# Substitutions in a minibinder against a CENP-V/GFA domain protein

The target is a CENP-V/GFA domain-containing protein from Alphaproteobacteria.

Target sequence: MSKTMIGHCLCGAVTVELVGAKAELEICQCTMCRRWGGAFYAALAGDSFTLGGEEAVTAYASSDWGERAFCSKCGTNIWWRFKPTGNRSFSAGLFDEAEQLGIEKEIFVDEAADWCRLQGDHPRQTGEEVIAEAKAAGFTFD

Starting binder: GSGLSSSRRAYLQNSPRARAAKRAFMRNMRDLMEAMMGASEEEKQEIAAQMRLLYDDYKRFMASL

Backbone model:
């Protein structure tokens, strides 16, 4: 069941209204998401969103394809954005209501820190298994 | 005696320039793989095409060293 969720950064300067929020979280344990998030990135997506306090958002191009944003006042991570489409996911920690959500799947579990084992019996993928999904969608190594 | 050419190729592929290129490739690939998470089937096809372009460019650069 999707719904509207309201989230905010630690200091409150940035707010996010997430319309049609997904019912479950997606977790990335890769080293880049660990370095950015401290342990992992817990992603919450929705159908659309409205930002408050956009002037306090700083975006960093983490790659040619990805952008990661944070509050310039308090440092709270806000979103990851795929630059070609503009699609973005939001840090689940912005939303009190996300505390109740389960995990849809977890990727890069082969890169997870030994101390970071998340609960649940959700699907877990290694980086190689994510590549296998890309291969099924048409990516090949020649 | 062309052991030097094999050793030289291995050395060049571990040079600072090669290591920087590999780091950039890995960051790019990681964000494309992040985009795979939550993508529709149509979006997965587009992301896979972009992964191919990235990989081909990386191969071309590494071969030019």
């Amino acid at each position: 069941m999707s719904k509207t969720m309201i989230g905010h950064c630690l200091c409150g300067a940035v707010t996010v209204e997430l319309v049609g929020a997904k019912a479950e979280l997606e977790i990335c344990q890769c080293t880049m998401c660990r370095r950015w998030g401290g342990a992992f990135y817990a992603a919450l997506a929705g159908d659309s969103f409205t930002l408050g306090g956009e002037e306090a958002v700083t975006a960093y191009a983490s790659s040619d394809w990805g952008e990661r944003a944070f509050c310039s006042k308090c440092g709270t991570n806000i979103w990851w954005r795929f630059k070609p489409t503009g699609n973005r996911s939001f840090s689940a920690g912005l939303f009190d209501e996300a505390e109740q959500l389960g995990i849809e799947k977890e990727i890069f579990v082969d890169e997870a820190a030994d101390w970071c084992r998340l609960q649940g019996d959700h699907p877990r993928q290694t980086g190689e298994e994510v590549i296998a999904e890309a291969k099924a969608a048409g990516f090949t190594f020649d | 005696g062309s052991g030097l050419s094999s050793s030289r190729r291995a050395y060049l592929q571990n040079s600072p320039r090669a290591r920087a290129a590999k780091r950039a490739f890995m960051r790019n690939m990681r964000d494309l793989m992040e985009a795979m998470m939550g993508a529709s089937e149509e979006e997965k096809q587009e992301i896979a095409a972009q992964m191919r372009l990235l990989y081909d460019d990386y191969k071309r650069f590494m071969a030019s060293l």

All structures here are computer models, and every effect on binding is predicted from them rather than measured.

Trial 1. R27->M + N28->M is predicted to bind much more weakly than the starting design, which remains the current lead. In the binder's second helix, R27 rests against target M32, while N28 hydrogen-bonds to target D64 and touches W65. The variant cannot be placed reliably on the target. Losing the hydrogen bonds may contribute, but the two substitutions cannot be judged separately.

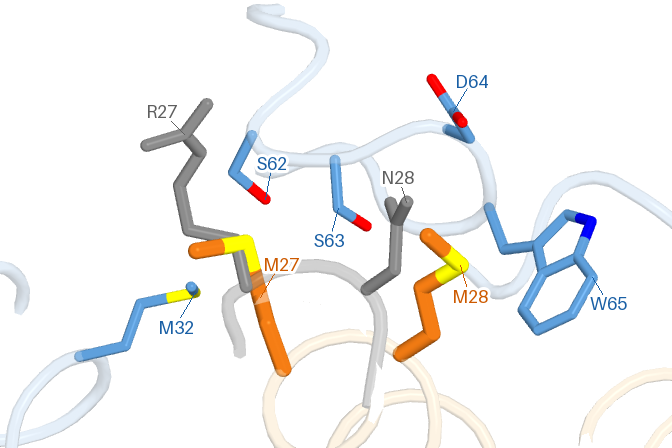
R27->M + N28->M near target M32, D64 and W65, with old side chains gray, new ones orange and target residues blue. Here and below, any dashes link polar atoms that lie close in one sampled model; the text goes by what most predictions agree on, which may be fewer bonds.

Trial 2. L32->P + Q45->S comes out far behind in the prediction. Binder L32 lies against target W65 and F82, whereas Q45, in the binder's third helix, only grazes target A137. No dependable binding arrangement emerges, plausibly because proline disrupts the second helix where it meets the target.

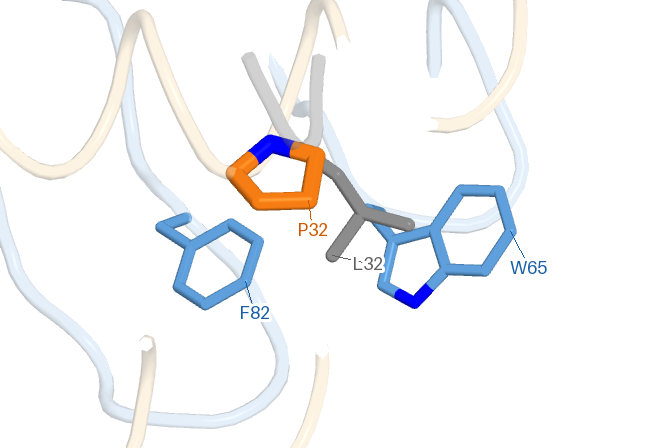
L32->P beside target W65 and F82.

Trial 3. E34->F is predicted to bind more tightly and becomes the current lead. The glutamate sits against target C28 and W80; phenylalanine keeps both contacts and adds target Y41. A neutral ring probably suits these largely nonpolar surroundings better than a charged group, which is costly to take out of water.

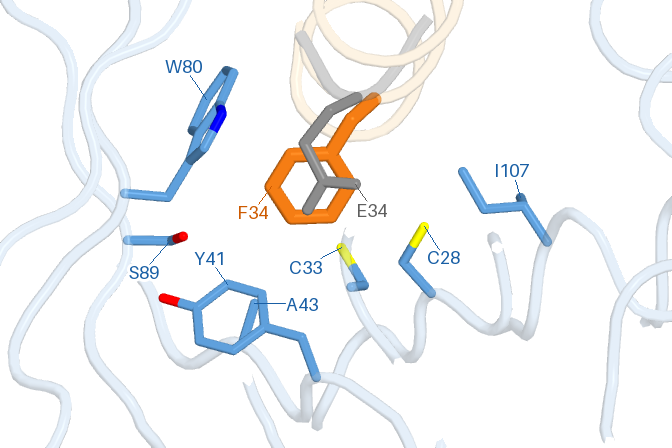
E34->F among target C28, Y41 and W80.

Trial 4. Q50->F + R52->Q comes out ahead in the prediction, and both substitutions carry forward. Binder Q50 touches only target W65, but phenylalanine also reaches F82 and P84. At binder position 52, glutamine stays against target F139 and hydrogen-bonds to the backbone of T140, a residue the arginine also bonds to. Broader nonpolar contact may explain the gain, though either change could contribute.

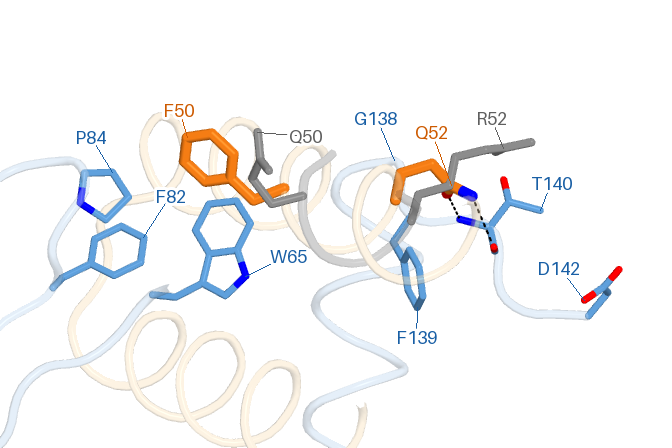
Q50->F + R52->Q with target W65, F82, P84, F139 and T140.

Trial 5. N28->Y + M37->Y is a much poorer predicted binder than the current lead. Binder M37 fits against target E26, I27, K105 and I107; tyrosine reaches toward target K22, L25 and A43 as the binder shifts. Binder Y28 retains a hydrogen bond to target D64 but loses the one to its backbone. The rings may be too bulky for the original fit.

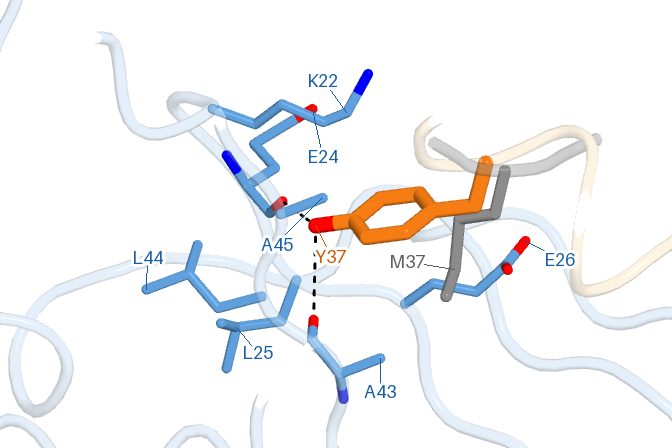
M37->Y near target K22, L25, E26 and A43, with the old binder overlaid on the new pose.

Trial 6. With L32->M, the design falls far behind in the prediction. Methionine touches the same target residues as leucine, W65 and F82, while nearby contacts with target S63 and C33 disappear. Leucine's branched shape may fit better, but the contacts do not readily explain so large a drop.

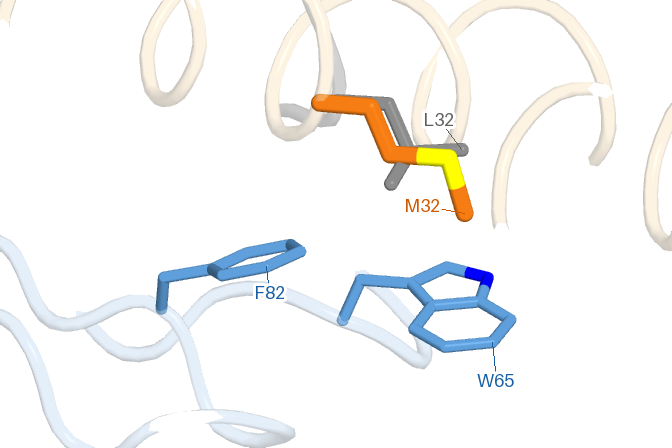
L32->M against target W65 and F82.

Trial 7. D31->L + M51->F is predicted to bind far more weakly. Binder D31 hydrogen-bonds to target S62, S63 and W80 and forms a salt bridge with R68, none of which leucine's side chain can do. Binder M51 lies against target A134 and F139. The variant has no reliable placement, which may reflect the lost polar network, although the added bulk at 51 could also matter.

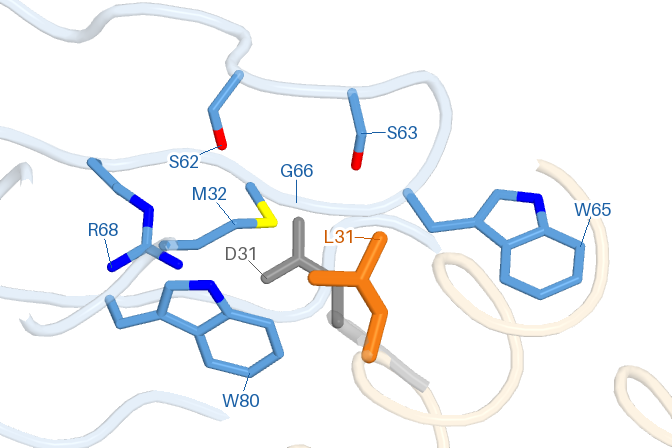
D31->L among target S62, S63, R68 and W80.

Trial 8. M37->D makes a much poorer predicted binder. Methionine's contacts with target E26, I27, K105 and I107 vanish, aspartate finds no lasting partner, and the binder moves. A short, charged side chain probably cannot cover the isoleucines and may be repelled by target E26.

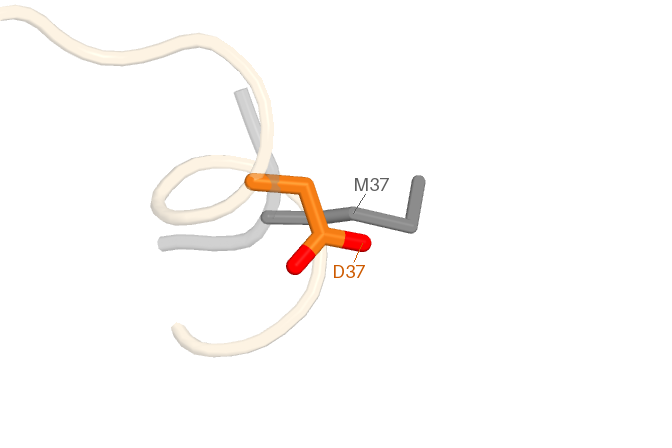
M37->D, with the old binder overlaid on the new pose.

Trial 9. The prediction puts D31->A + A35->G far behind the current lead. Alanine at binder position 31 trades the hydrogen bonds and salt bridge for a contact with target W65. Glycine at 35 hardly reaches target W80 and F82, where the original methyl group nestles. Both losses could matter, and glycine may also loosen the helix.

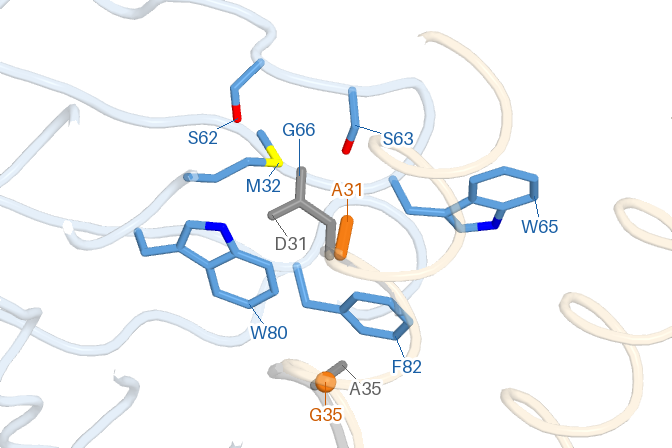
D31->A + A35->G near target S62, S63, W65, W80 and F82.

Trial 10. D31->L + Y55->M is predicted to bind much more weakly. The pair removes the aspartate's polar group and the ring that lies against target F139 and F141, and the model finds no convincing fit. Leucine at 31 fares badly with two different companions, which suggests, without proving, that it is the shared cause.

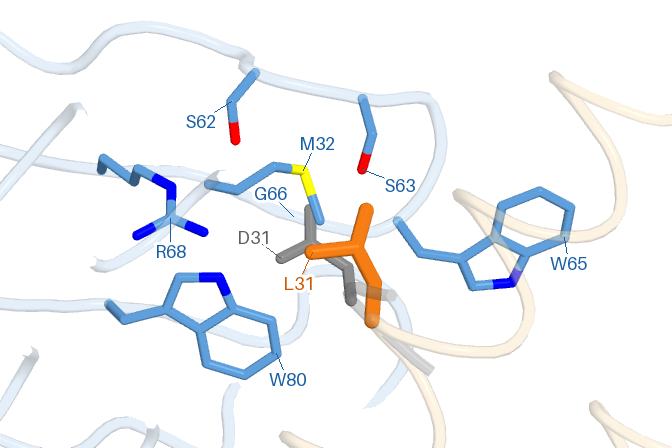
D31->L beside target S62, S63, R68 and W80.

Trial 11. Q45->K + L54->D is a better predicted binder and takes over as the current lead. Binder L54 has no consistent target contact, whereas aspartate touches and hydrogen-bonds to target W65, despite the nearby negative charge of target D64. Binder position 45 only brushes target A137 before and after. The new bond is a plausible explanation, but the lysine's contribution is not tested separately.

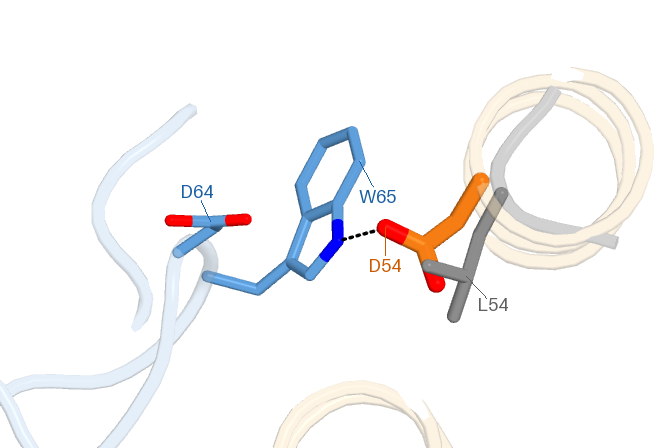
L54->D next to target D64 and W65.

Trial 12. M33->Y + M36->L comes out about level in the prediction, so the current lead stays. Tyrosine keeps methionine's contacts with target F108, V130 and I131, losing G127, and leucine preserves those with target E133 and A134. This part of the target seems to accept more than one hydrophobic shape.

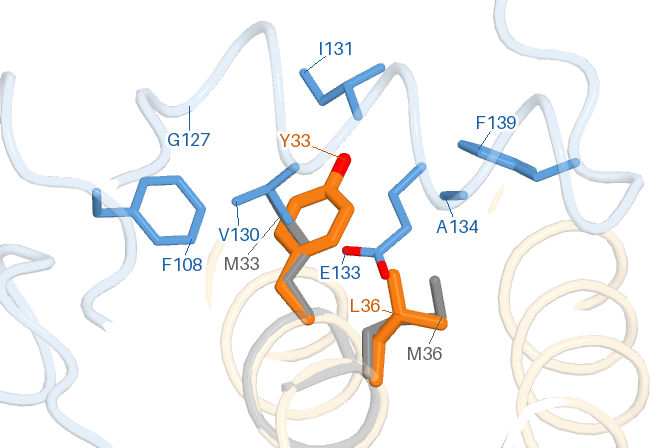
M33->Y + M36->L along target F108, V130, I131, E133 and A134.

Trial 13. With M37->L, the binder is predicted to bind far more weakly. Leucine still meets target E26 and I107 but exchanges I27 for K105, and contacts with target G127, E133 and A137 are lost elsewhere. Hydrophobicity alone appears insufficient here; methionine's longer, flexible chain may seat the binder better.

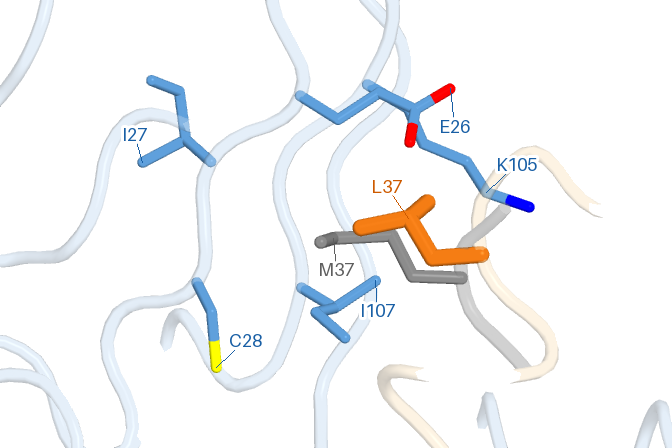
M37->L with target E26, I27, K105 and I107.

Trial 14. R30->W + Q52->V lands far behind in the prediction. Tryptophan keeps arginine's contacts with target C30, M32 and F108, but a hydrogen bond replaces the salt bridge to target E111. Valine loses glutamine's hold on target F139 and T140, including the backbone hydrogen bond. Either lost polar interaction could account for the decline.

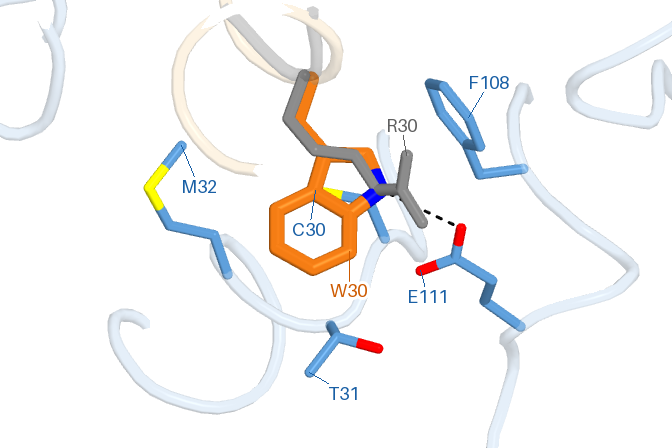
R30->W near target C30, M32, F108 and E111.

Trial 15. F34->A is predicted to bind about as tightly as the current lead, which keeps F34. Alanine retains contact with target W80 but gives up C28, C33 and Y41. The ring thus looks dispensable, and the gain in trial 3 may owe more to removing glutamate than to adding aromatic contacts.

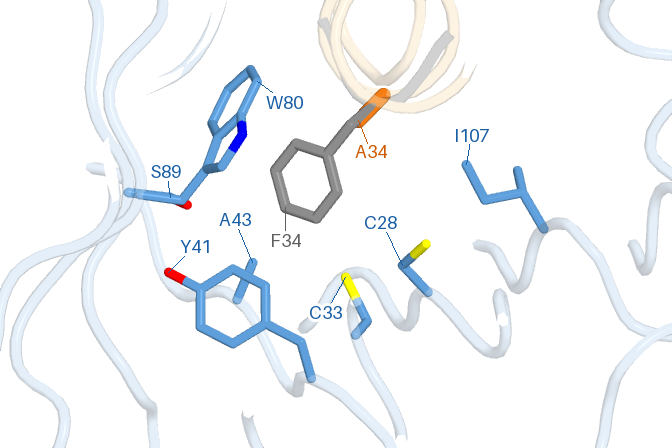
F34->A among target C28, C33, Y41 and W80.

Trial 16. D31->I + F34->Y yields a far poorer predicted binder. Isoleucine abandons aspartate's polar partners for target W65 and F82, while tyrosine swaps target C33 and Y41 for C30 and F108. The binder repositions, and its N28 loses the hydrogen bonds to target D64. This fits an anchoring role for binder D31, though tyrosine may share responsibility.

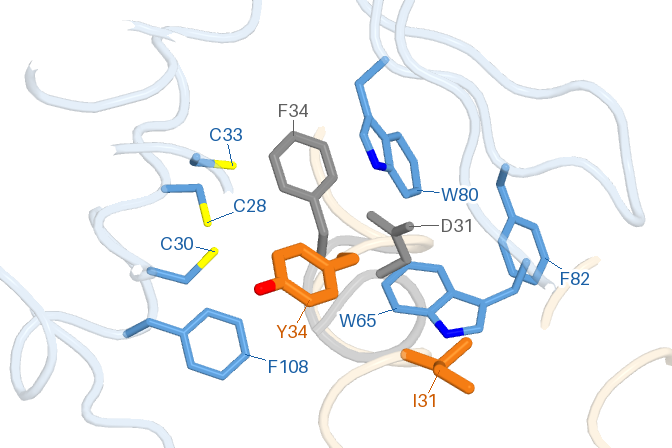
D31->I + F34->Y with target C28, C30, W65, W80, F82 and F108.

Trial 17. N28->S + F50->A is predicted to bind more weakly. Serine only skims target S63, D64 and W65, without asparagine's hydrogen bonds to D64. Alanine touches target W65 but no longer F82 or P84. Both side chains seem too short for their sites, and their individual costs are unknown.

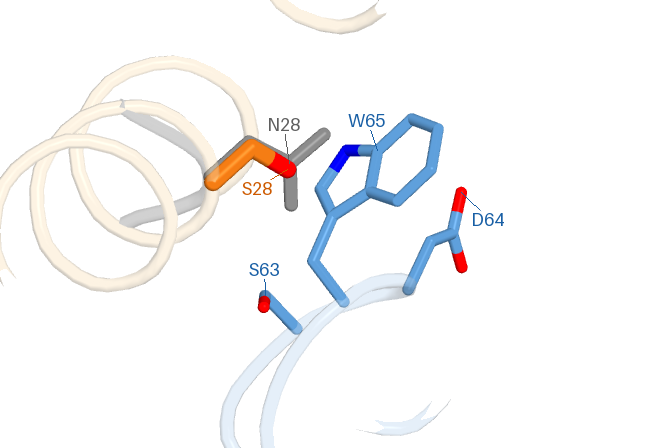
N28->S beside target S63, D64 and W65.

Trial 18. D31->H + Q52->I comes out far behind in the prediction. The variant has no trustworthy placement, so its contacts cannot be read. Histidine, larger than aspartate and usually neutral, is an unlikely replacement in the salt bridge with target R68, and isoleucine's side chain cannot hydrogen-bond to the backbone of target T140.

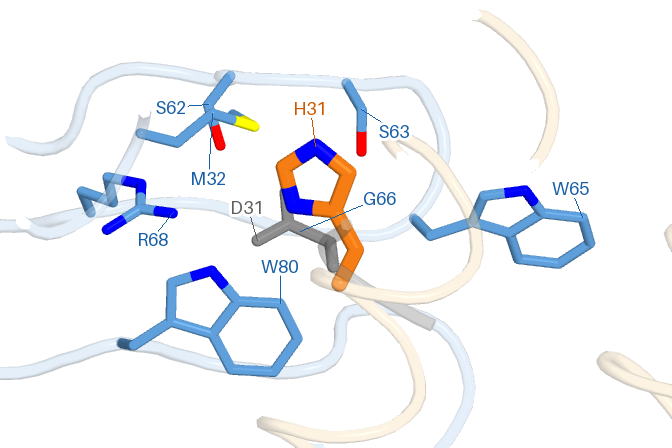
D31->H among target S62, S63, R68 and W80.

Trial 19. F50->M + Y55->L leaves predicted binding essentially unchanged and is not carried forward. Methionine covers target W65, F82 and P84 as phenylalanine does, and leucine takes tyrosine's place against target F139 and F141, although binder K59 loses its salt bridge to target D142. Nonpolar coverage seems to matter more here than aromatic rings.

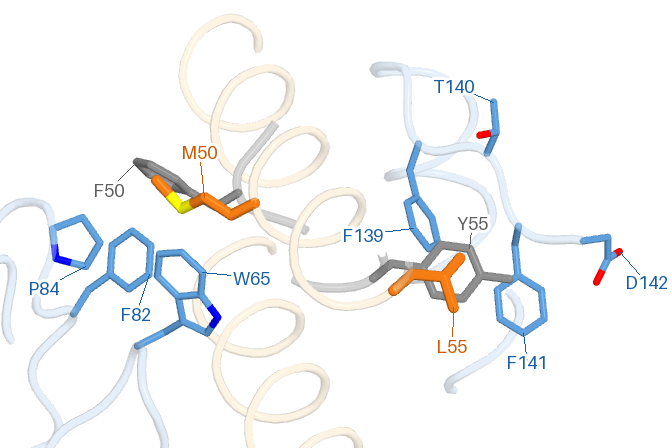
F50->M + Y55->L with target W65, F82, P84, F139 and F141.

The best design overall is the one from trial 11, carrying E34->F + Q45->K + Q50->F + R52->Q + L54->D. Its interface is modelled with confidence, and it is predicted to bind much more tightly than the starting design.

Final binder: GSGLSSSRRAYLQNSPRARAAKRAFMRNMRDLMFAMMGASEEEKKEIAAFMQLDYDDYKRFMASL

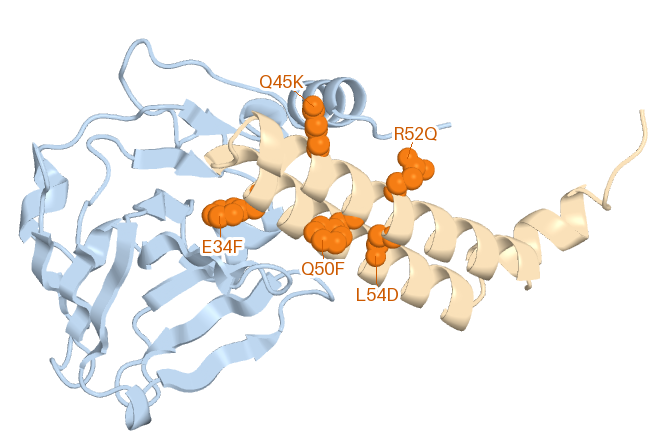
The final complex, with the target pale blue, the binder pale orange and side chains that differ from the start shown as orange spheres.

For this target, the predictions favor a binder with precise polar contacts set among nonpolar ones. On the second helix, they favor aspartate at 31, facing target S62, S63, R68 and W80. Every variant replacing it falls far behind, though each carries a second substitution. Paired trials also support binder N28 opposite target D64, R30 opposite target E111, and A35 against target W80 and F82. Single substitutions make the clearest case for binder L32 and M37, where even exchanging leucine and methionine is costly. At binder position 34, phenylalanine and alanine serve about equally.

On the third helix, the favored pattern is a sizeable hydrophobic residue at 50 against target W65, F82 and P84, with Q52 bonding to the backbone of target T140 and D54 to target W65, all on evidence from pairs. Binder positions 33, 36 and 55 appear to tolerate other hydrophobic side chains. The predictions argue against acidic residues at 34 or 37, against losing the aspartate at 31 and, less directly, against proline or glycine within the second helix.